The nanobody covered two neighbouring features on a transcriptional antiterminator from Gammaproteobacteria: a helix bearing both acidic and hydrophobic side chains, and a beta strand with backbone groups free to hydrogen-bond. Nothing was measured in a lab: the structures were predicted, and each effect was judged from a computed score.

Target sequence: MTNNYQPIDCSAHDILLEVATFQRTVEIVFRDEAGQIQAFHDRIRDVFTRAGEEFLLLGRGQLIRLDHLILVDGKPVTQGGKVSA

Starting nanobody: EVQLVESGGGLVQPGGSLTLSCAASGFTFSSFPSAWYRQAPGKKRELVAGITKSGRTDYMDSVKGRFTISRDNAKNSVYLQMNSLRAEDTAVYYCAEYLFDPTGGGGYFRLKSLWGQGTLVTVSS

The two are predicted to dock like this:
């Protein structure tokens, strides 16, 4: 139907800012480009928007589109565009 | 212009107390978490304390119970109350913010760290 990127909700953005501000190494679970679930303990090096899509750069240099994130620091980061509460 | 300015450092005896202040300007301070970091000569910069926009706090283990981070959104300021100071607390202390910076790419934004110039705390008898 549509293959639009959907932004993650505001509470998930707050989690990313906290992790970055406190320079925490946390568990990051996501679906990679091959569709496989990956789990790394890493820090957030950068978060940015390009062409209407948001991306997370891990300390190890891996780039993840935010709508592919599953968990950060044990908290769900599910489909974008929905407010959890 | 976006700025962080630390103050309150100085010379203090072991067991003494000191309050550090960080004044923020040029951005919506209340929308972002804040942190204090420190760097001793020859050592890497380390997180001392952090505070979320909602007021939740976190501390490195060696300062728990001795240091208290707080924020005053009306004054665009974050504070670090340091009690029971020890020689190993001697360092330059930095106020830090992480925010999305719209000037980073022509209608795009990216995460940017902001740091003050630091304030020296010396704990010595």
């Amino acid at each position: 139907m549509t293959n639009n990127y959907q932004p993650i909700d505001c509470s998930a953005h707050d989690i990313l800012l906290e992790v970055a501000t406190f320079q925490r190494t946390v568990e990051i679970v996501f679906r990679d480009e091959a569709g496989q679930i990956q789990a790394f303990h890493d820090r957030i090096r950068d978060v940015f928007t390009r062409a209407g899509e948001e991306f997370l750069l891990l300390g190890r240099g891996q780039l993840i589109r935010l709508d592919h994130l599953i968990l950060v620091d044990g908290k769900p980061v599910t489909q974008g565009g929905k407010v959890s509460a | 212009e976006v700025q962080l300015v630390e103050s309150g450092g100085g010379l203090v005896q072991p067991g003494g107390s000191l309050t550090l202040s960080c004044a923020a300007s040029g951005f919506t301070f209340s929308s972002f978490p804040s942190a204090w970091y420190r760097q001793a000569p020859g050592k890497k910069r380390e997180l001392v304390a952090g505070i979320t926009k909602s007021g939740r706090t976190d501390y490195m283990d060696s300062v728990k119970g001795r240091f208290t981070i707080s924020r005053d959104n009306a004054k665009n300021s974050v504070y670090l109350q340091m009690n029971s100071l020890r020689a190993e607390d001697t360092a330059v202390y930095y106020c830090a913010e992480y925010l999305f910076d719209p000037t980073g790419g022509g209608g795009y934004f990216r995460l940017k760290s902001l740091w003050g110039q630091g304030t020296l705390v010396t704990v010595s008898s």

Numbering runs sequentially along each chain, not by an antibody scheme. At the start, CDR1, CDR2 and two framework residues met the target's helical region, from Asp14 to Gln23, while CDR3 reached from there to the strand at target Asp46 to Thr49. Each mutant was made from the best design so far, called the template.

## Positions 108 and 109

Mutating Tyr108 to Asp and Phe109 to Trp in CDR3 gave a far better predicted binder, which became the template. Asp108 hydrogen-bonded to target Thr49, where the tyrosine had rested against Thr49 and Arg50. Trp109 kept the backbone pairing with target Thr49 and spread over Val47, Phe48 and Glu54, while binder Ala35 gained contact with target Phe22. The larger ring plausibly covered the strand better, though either mutation could have contributed.

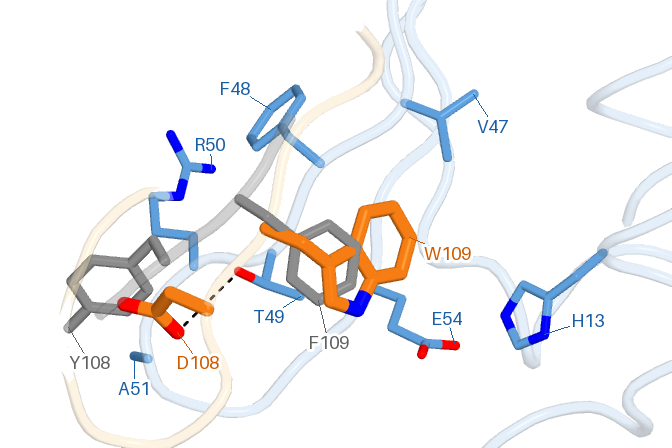
Tyr108 to Asp and Phe109 to Trp, old side chains gray and new orange, with target residues including Val47, Thr49 and Glu54 in blue. Dashes in these pictures mark polar contacts in a single prediction; some don't hold up in repeat predictions, and the text doesn't count them.

## Position 35

Ala35 to Phe, in CDR1, ranked far worse. The alanine had touched target Phe22, and the mutant could not be placed reliably on the target. Probably a space that suited a methyl group could not take a ring.

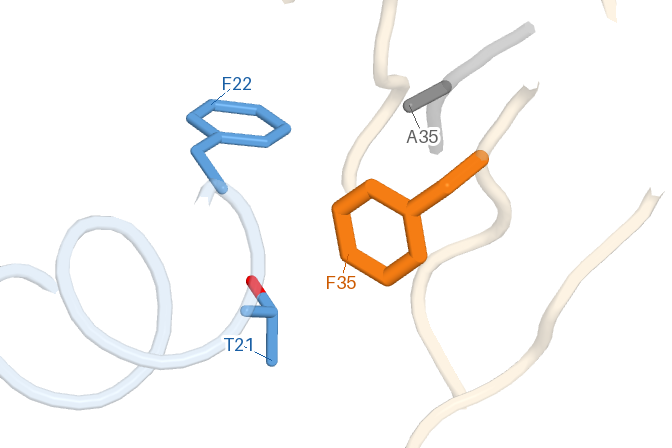
Ala35 to Phe, beside target Thr21 and Phe22.

## Positions 52 and 98

Thr52 to Asn in CDR2, with Tyr98 to Leu in CDR3, was inferior by the score. Asn52 traded the threonine's packing against target Glu18 and Phe22 for a hydrogen bond to Glu18. Leu98 stayed on target Ala20 and Thr21 but could not bond to Gln23, and binder Phe100 lost target His13 and Val47. Reduced packing may explain the result, but neither mutation was isolated.

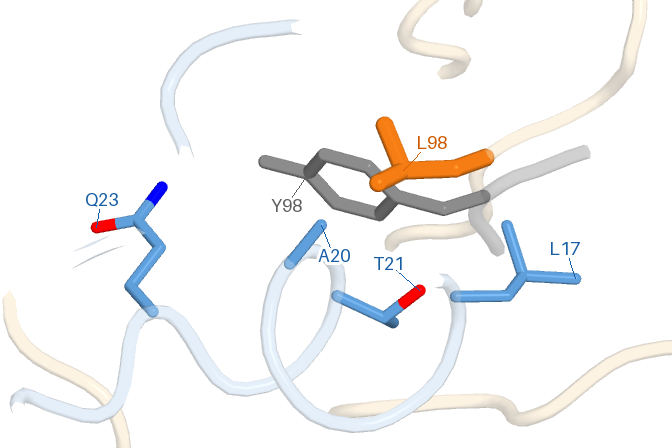
Tyr98 to Leu, with target Ala20, Thr21 and Gln23.

## Positions 50 and 56

Changing Gly50 to Ile and Arg56 to Tyr in CDR2 brought a large predicted loss, with no dependable model of the complex. Gly50 had just grazed target Phe22, so a branched side chain may have crowded that ring. Tyrosine also lacks the charge with which Arg56 had formed a salt bridge to target Glu18.

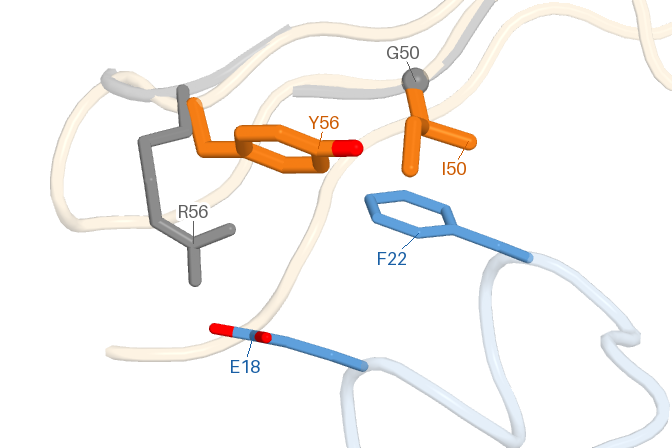
Gly50 to Ile and Arg56 to Tyr, laid onto the template's pose near target Glu18 and Phe22.

## Position 109

Trp109 to Asn made a far poorer predicted binder. The tryptophan had lain across target Val47, Phe48, Thr49 and Glu54, whereas asparagine held no lasting contact, not even through its backbone. Binder Ala35, Phe100 and Asp108 lost contacts too. This single mutation suggested that the ring helped hold the loop where its backbone could pair with the strand.

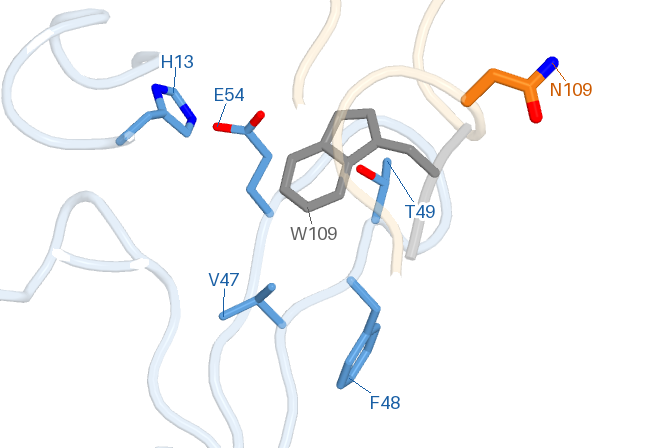
Trp109 to Asn, with target Val47, Phe48, Thr49 and Glu54.

## Position 98

Tyr98 to Ser left the ranking essentially unchanged, and the template was kept. The tyrosine had leaned on target Ala20 and Thr21 and hydrogen-bonded to Gln23. Serine engaged only target Thr21, through packing and hydrogen bonds, which may have compensated for the missing ring.

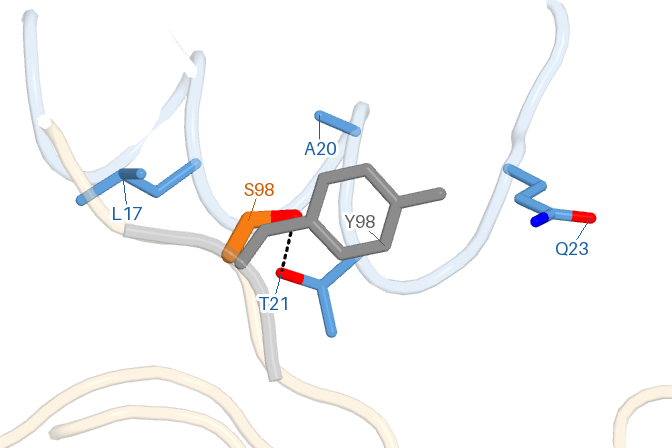
Tyr98 to Ser, near target Ala20, Thr21 and Gln23.

## Positions 32 and 112

The mutant combining Phe32 to His in CDR1 and Lys112 to Tyr in CDR3 ranked worse. His32 gave up the phenylalanine's contact with target Leu17, while position 112 made no consistent contact before or after. The contacts did not establish which mutation was responsible.

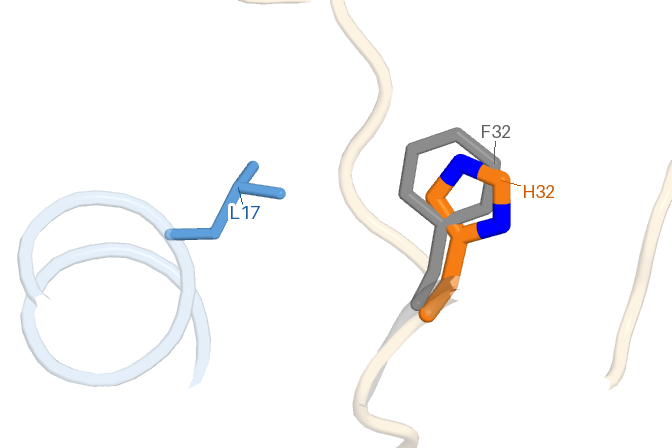
Phe32 to His, beside target Leu17.

## Positions 98 and 99

Tyr98 to Phe together with Leu99 to Val produced a predicted gain, and both were carried forward. Phe98 kept the packing on target Ala20 and Thr21 without the hydrogen bond to Gln23, and Val99, like the leucine, only brushed target Leu17. Binder Trp109 now also reached target His13. The pair may have let CDR3 settle more closely against the helix.

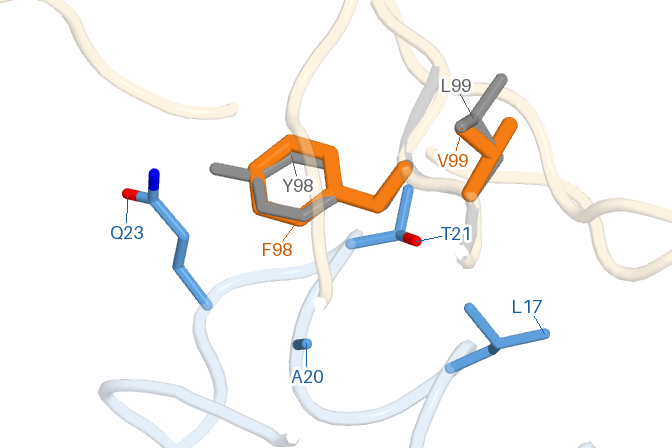
Tyr98 to Phe and Leu99 to Val, with target Leu17, Ala20, Thr21 and Gln23.

## Positions 33 and 109

With Pro33 to Asn and Trp109 to Val, the design was far inferior by the score. In CDR1, Asn33 retained target Leu17 and Thr21 but lost the proline's contacts with Glu18 and Phe22. Val109 merely skimmed the strand and no longer paired with target Thr49. Other contacts rearranged, including a new backbone bond from binder Arg110 to target Val47, but apparently could not offset thinner coverage of both helix and strand.

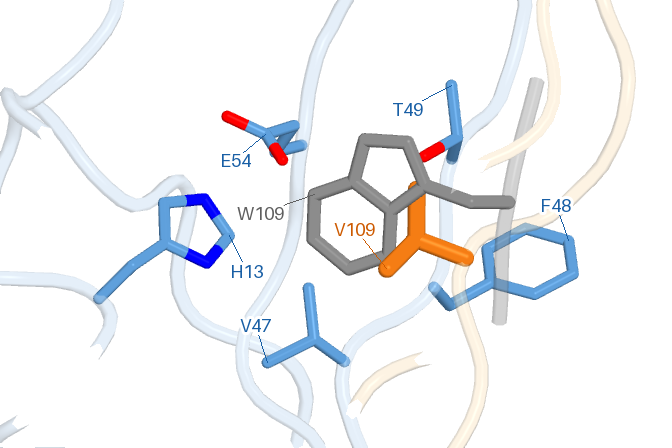
Trp109 to Val, with target His13, Val47, Phe48 and Thr49.

## Positions 98 and 109

Phe98 to Lys plus Trp109 to Tyr gave a poorer predicted binder. Lys98 still lay against target Ala20 and Thr21, presumably through its aliphatic stem. Tyr109 preserved the strand contacts and added a hydrogen bond to target Glu54, but missed His13, and binder Leu111 exchanged target Ala20 for Asp46. The cost could have come from the smaller ring or from placing a charge on a largely nonpolar patch.

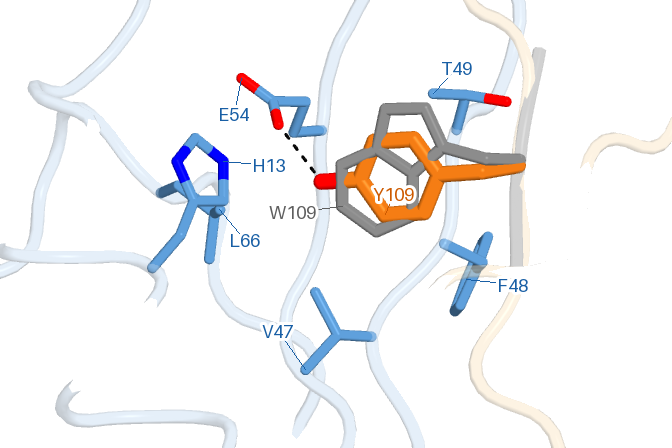
Trp109 to Tyr, among target His13, Val47, Thr49 and Glu54.

## Positions 33 and 56

Pro33 to Leu and Arg56 to Ser together ranked far worse, and the binder's placement became uncertain. The compact proline had fitted against target Leu17, Glu18, Thr21 and Phe22, where leucine may have been too bulky. Serine could not replace the salt bridge to target Glu18. Both mutants lacking Arg56 had now fared badly, although each carried a second mutation.

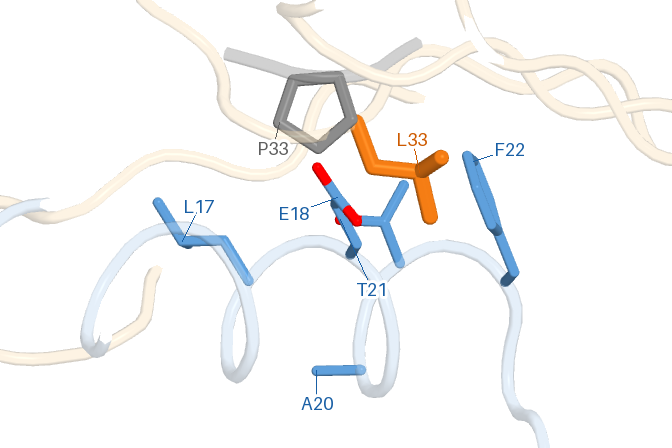
Pro33 to Leu, laid onto the template's pose by target Leu17, Glu18, Thr21 and Phe22.

## Position 100

Phe100 to Arg, in CDR3, caused a large predicted loss. The phenylalanine had bridged helix and strand, touching target His13, Leu17 and Val47, whereas arginine made only glancing contact with the first two. Binder Trp109 also lost target Glu54, and binder Leu111 lost target Ala20. This mostly hydrophobic junction seemed poorly suited to a charged group.

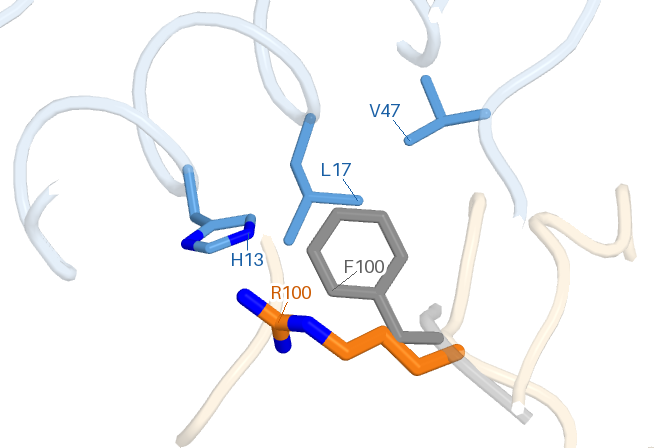
Phe100 to Arg, with target His13, Leu17 and Val47.

## Positions 98 and 99 again

Mutating Phe98 to Tyr and Val99 to Ala was inferior by the score. Tyr98 recovered the hydrogen bond to target Gln23 with the same packing, and position 99 remained at the fringe of target Leu17. These contacts did not explain the loss; perhaps alanine supported the loop less well.

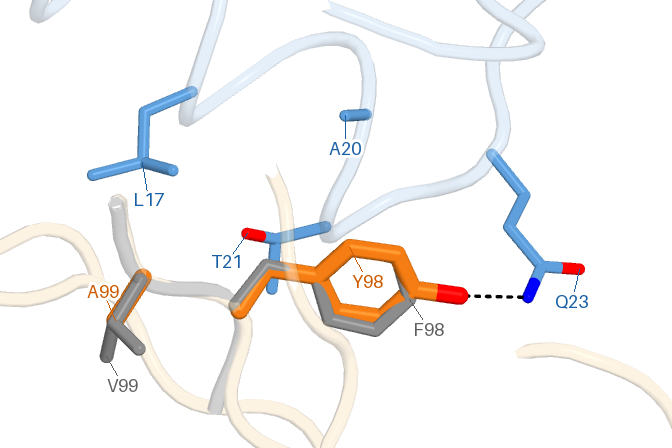
Phe98 to Tyr and Val99 to Ala, near target Leu17, Ala20, Thr21 and Gln23.

## Position 32

Phe32 to Arg was superior by the score and entered the template. Arginine scarcely touched target Leu17, against which the phenylalanine had packed, so direct contacts did not account for the gain. A positive charge might have complemented the acidic helix from a distance, but no new salt bridge appeared. The ring was evidently dispensable, so its removal was an insufficient explanation for the earlier His32 mutant.

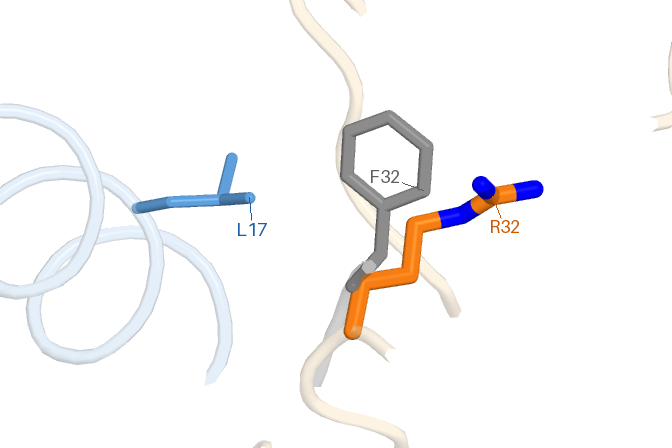
Phe32 to Arg, beside target Leu17.

## Positions 98 and 109 again

Phe98 to Tyr, this time with Trp109 to Phe, ranked worse. Tyr98 again bonded to target Gln23. Phe109 kept the strand packing and backbone bonds but fell short of target His13, while binder Asp108 added packing on target Thr49. A smaller aromatic ring could therefore hold the strand, and the loss might have reflected either its shorter reach or the hydroxyl at 98.

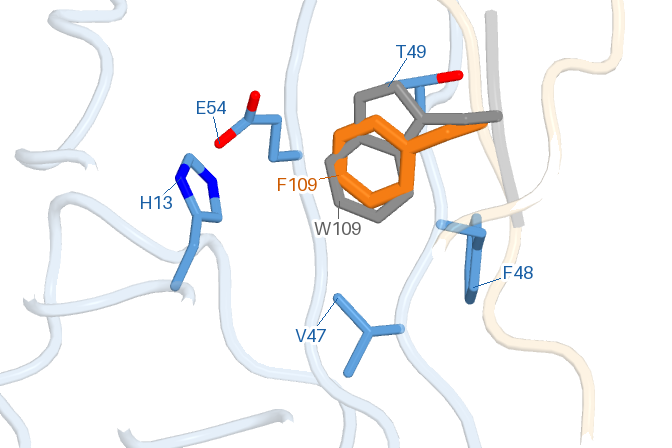
Trp109 to Phe, with target His13, Val47, Phe48 and Thr49.

## Position 109 again

Trp109 to Asp yielded a far poorer predicted binder. Aspartate kept none of the tryptophan's contacts, and the nanobody shifted on the target. Binder Pro33 and Ala35 left target Phe22 and binder Phe100 left target Leu17, while new contacts included a salt bridge from binder Arg110 to target Glu54. Repulsion from Glu54 was possible, but neutral asparagine had also done badly, which pointed to the missing ring.

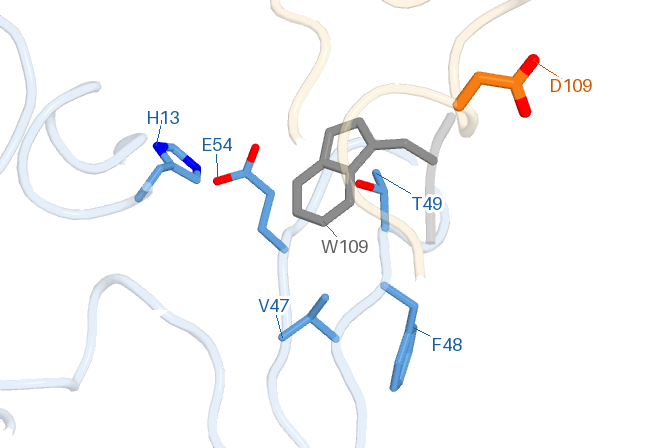
Trp109 to Asp, with target Val47, Phe48, Thr49 and Glu54.

## Positions 100 and 107

Phe100 to Val with Gly107 to Thr, both in CDR3, ranked far worse. Val100 had no stable contact with the target, and Thr107, like the glycine, hardly reached target Thr49. Binder Asp108, Trp109 and Leu111 each lost a contact as well. Valine was probably too short to span helix and strand, although replacing a flexible glycine could also have strained the loop.

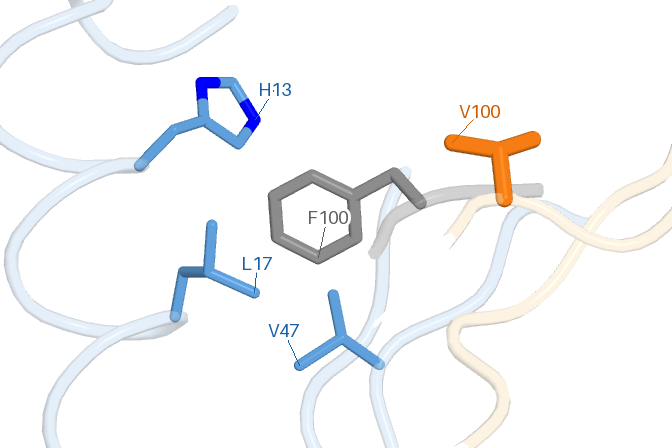
Phe100 to Val, near target His13, Leu17 and Val47.

## The best design and what the target wants

The best design was the Phe32 to Arg mutant, which also carried Phe98, Val99, Asp108 and Trp109. It ranked far better than the start, and its interface was predicted with confidence.

Final nanobody: EVQLVESGGGLVQPGGSLTLSCAASGFTFSSRPSAWYRQAPGKKRELVAGITKSGRTDYMDSVKGRFTISRDNAKNSVYLQMNSLRAEDTAVYYCAEFVFDPTGGGGDWRLKSLWGQGTLVTVSS

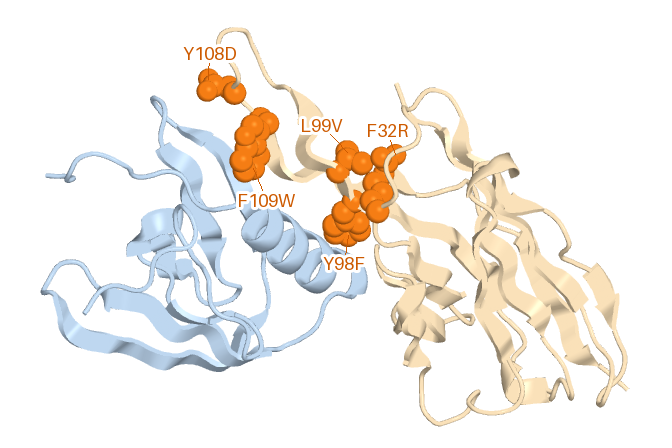
The whole final complex, target pale blue and binder pale orange, with side chains that differ from the start as orange spheres.

The predictions favored two aromatic anchors in CDR3: Phe100 between the target's helix and strand, and Trp109 along the strand, its backbone paired with target Thr49. Mutants with tyrosine or phenylalanine at 109 kept that pairing but ranked worse, and those with no ring ranked far worse. Alongside, binder Asp108 bonded to target Thr49, binder Arg110 formed a salt bridge with target Asp46, and binder Leu111 paired with the backbone of target Val47.

Over the helix, the favored designs kept compact residues around target Phe22, namely binder Pro33, Ala35, Gly50 and Thr52, though only Ala35 was tested alone. Binder Lys53 and Arg56 supplied positive charges opposite target Asp14 and Glu18, and the unvaried framework residues Tyr37 and Leu47 met the end of the helix. Arginine was preferred to phenylalanine at binder position 32. Position 98 tolerated serine, with Phe98 and Val99 the best pairing tried.

The changes to avoid, by these predictions, were added bulk near target Phe22, loss of either aromatic anchor, and probably removal of the charge facing target Glu18. An extra hydrogen bond was no guarantee of a better rank.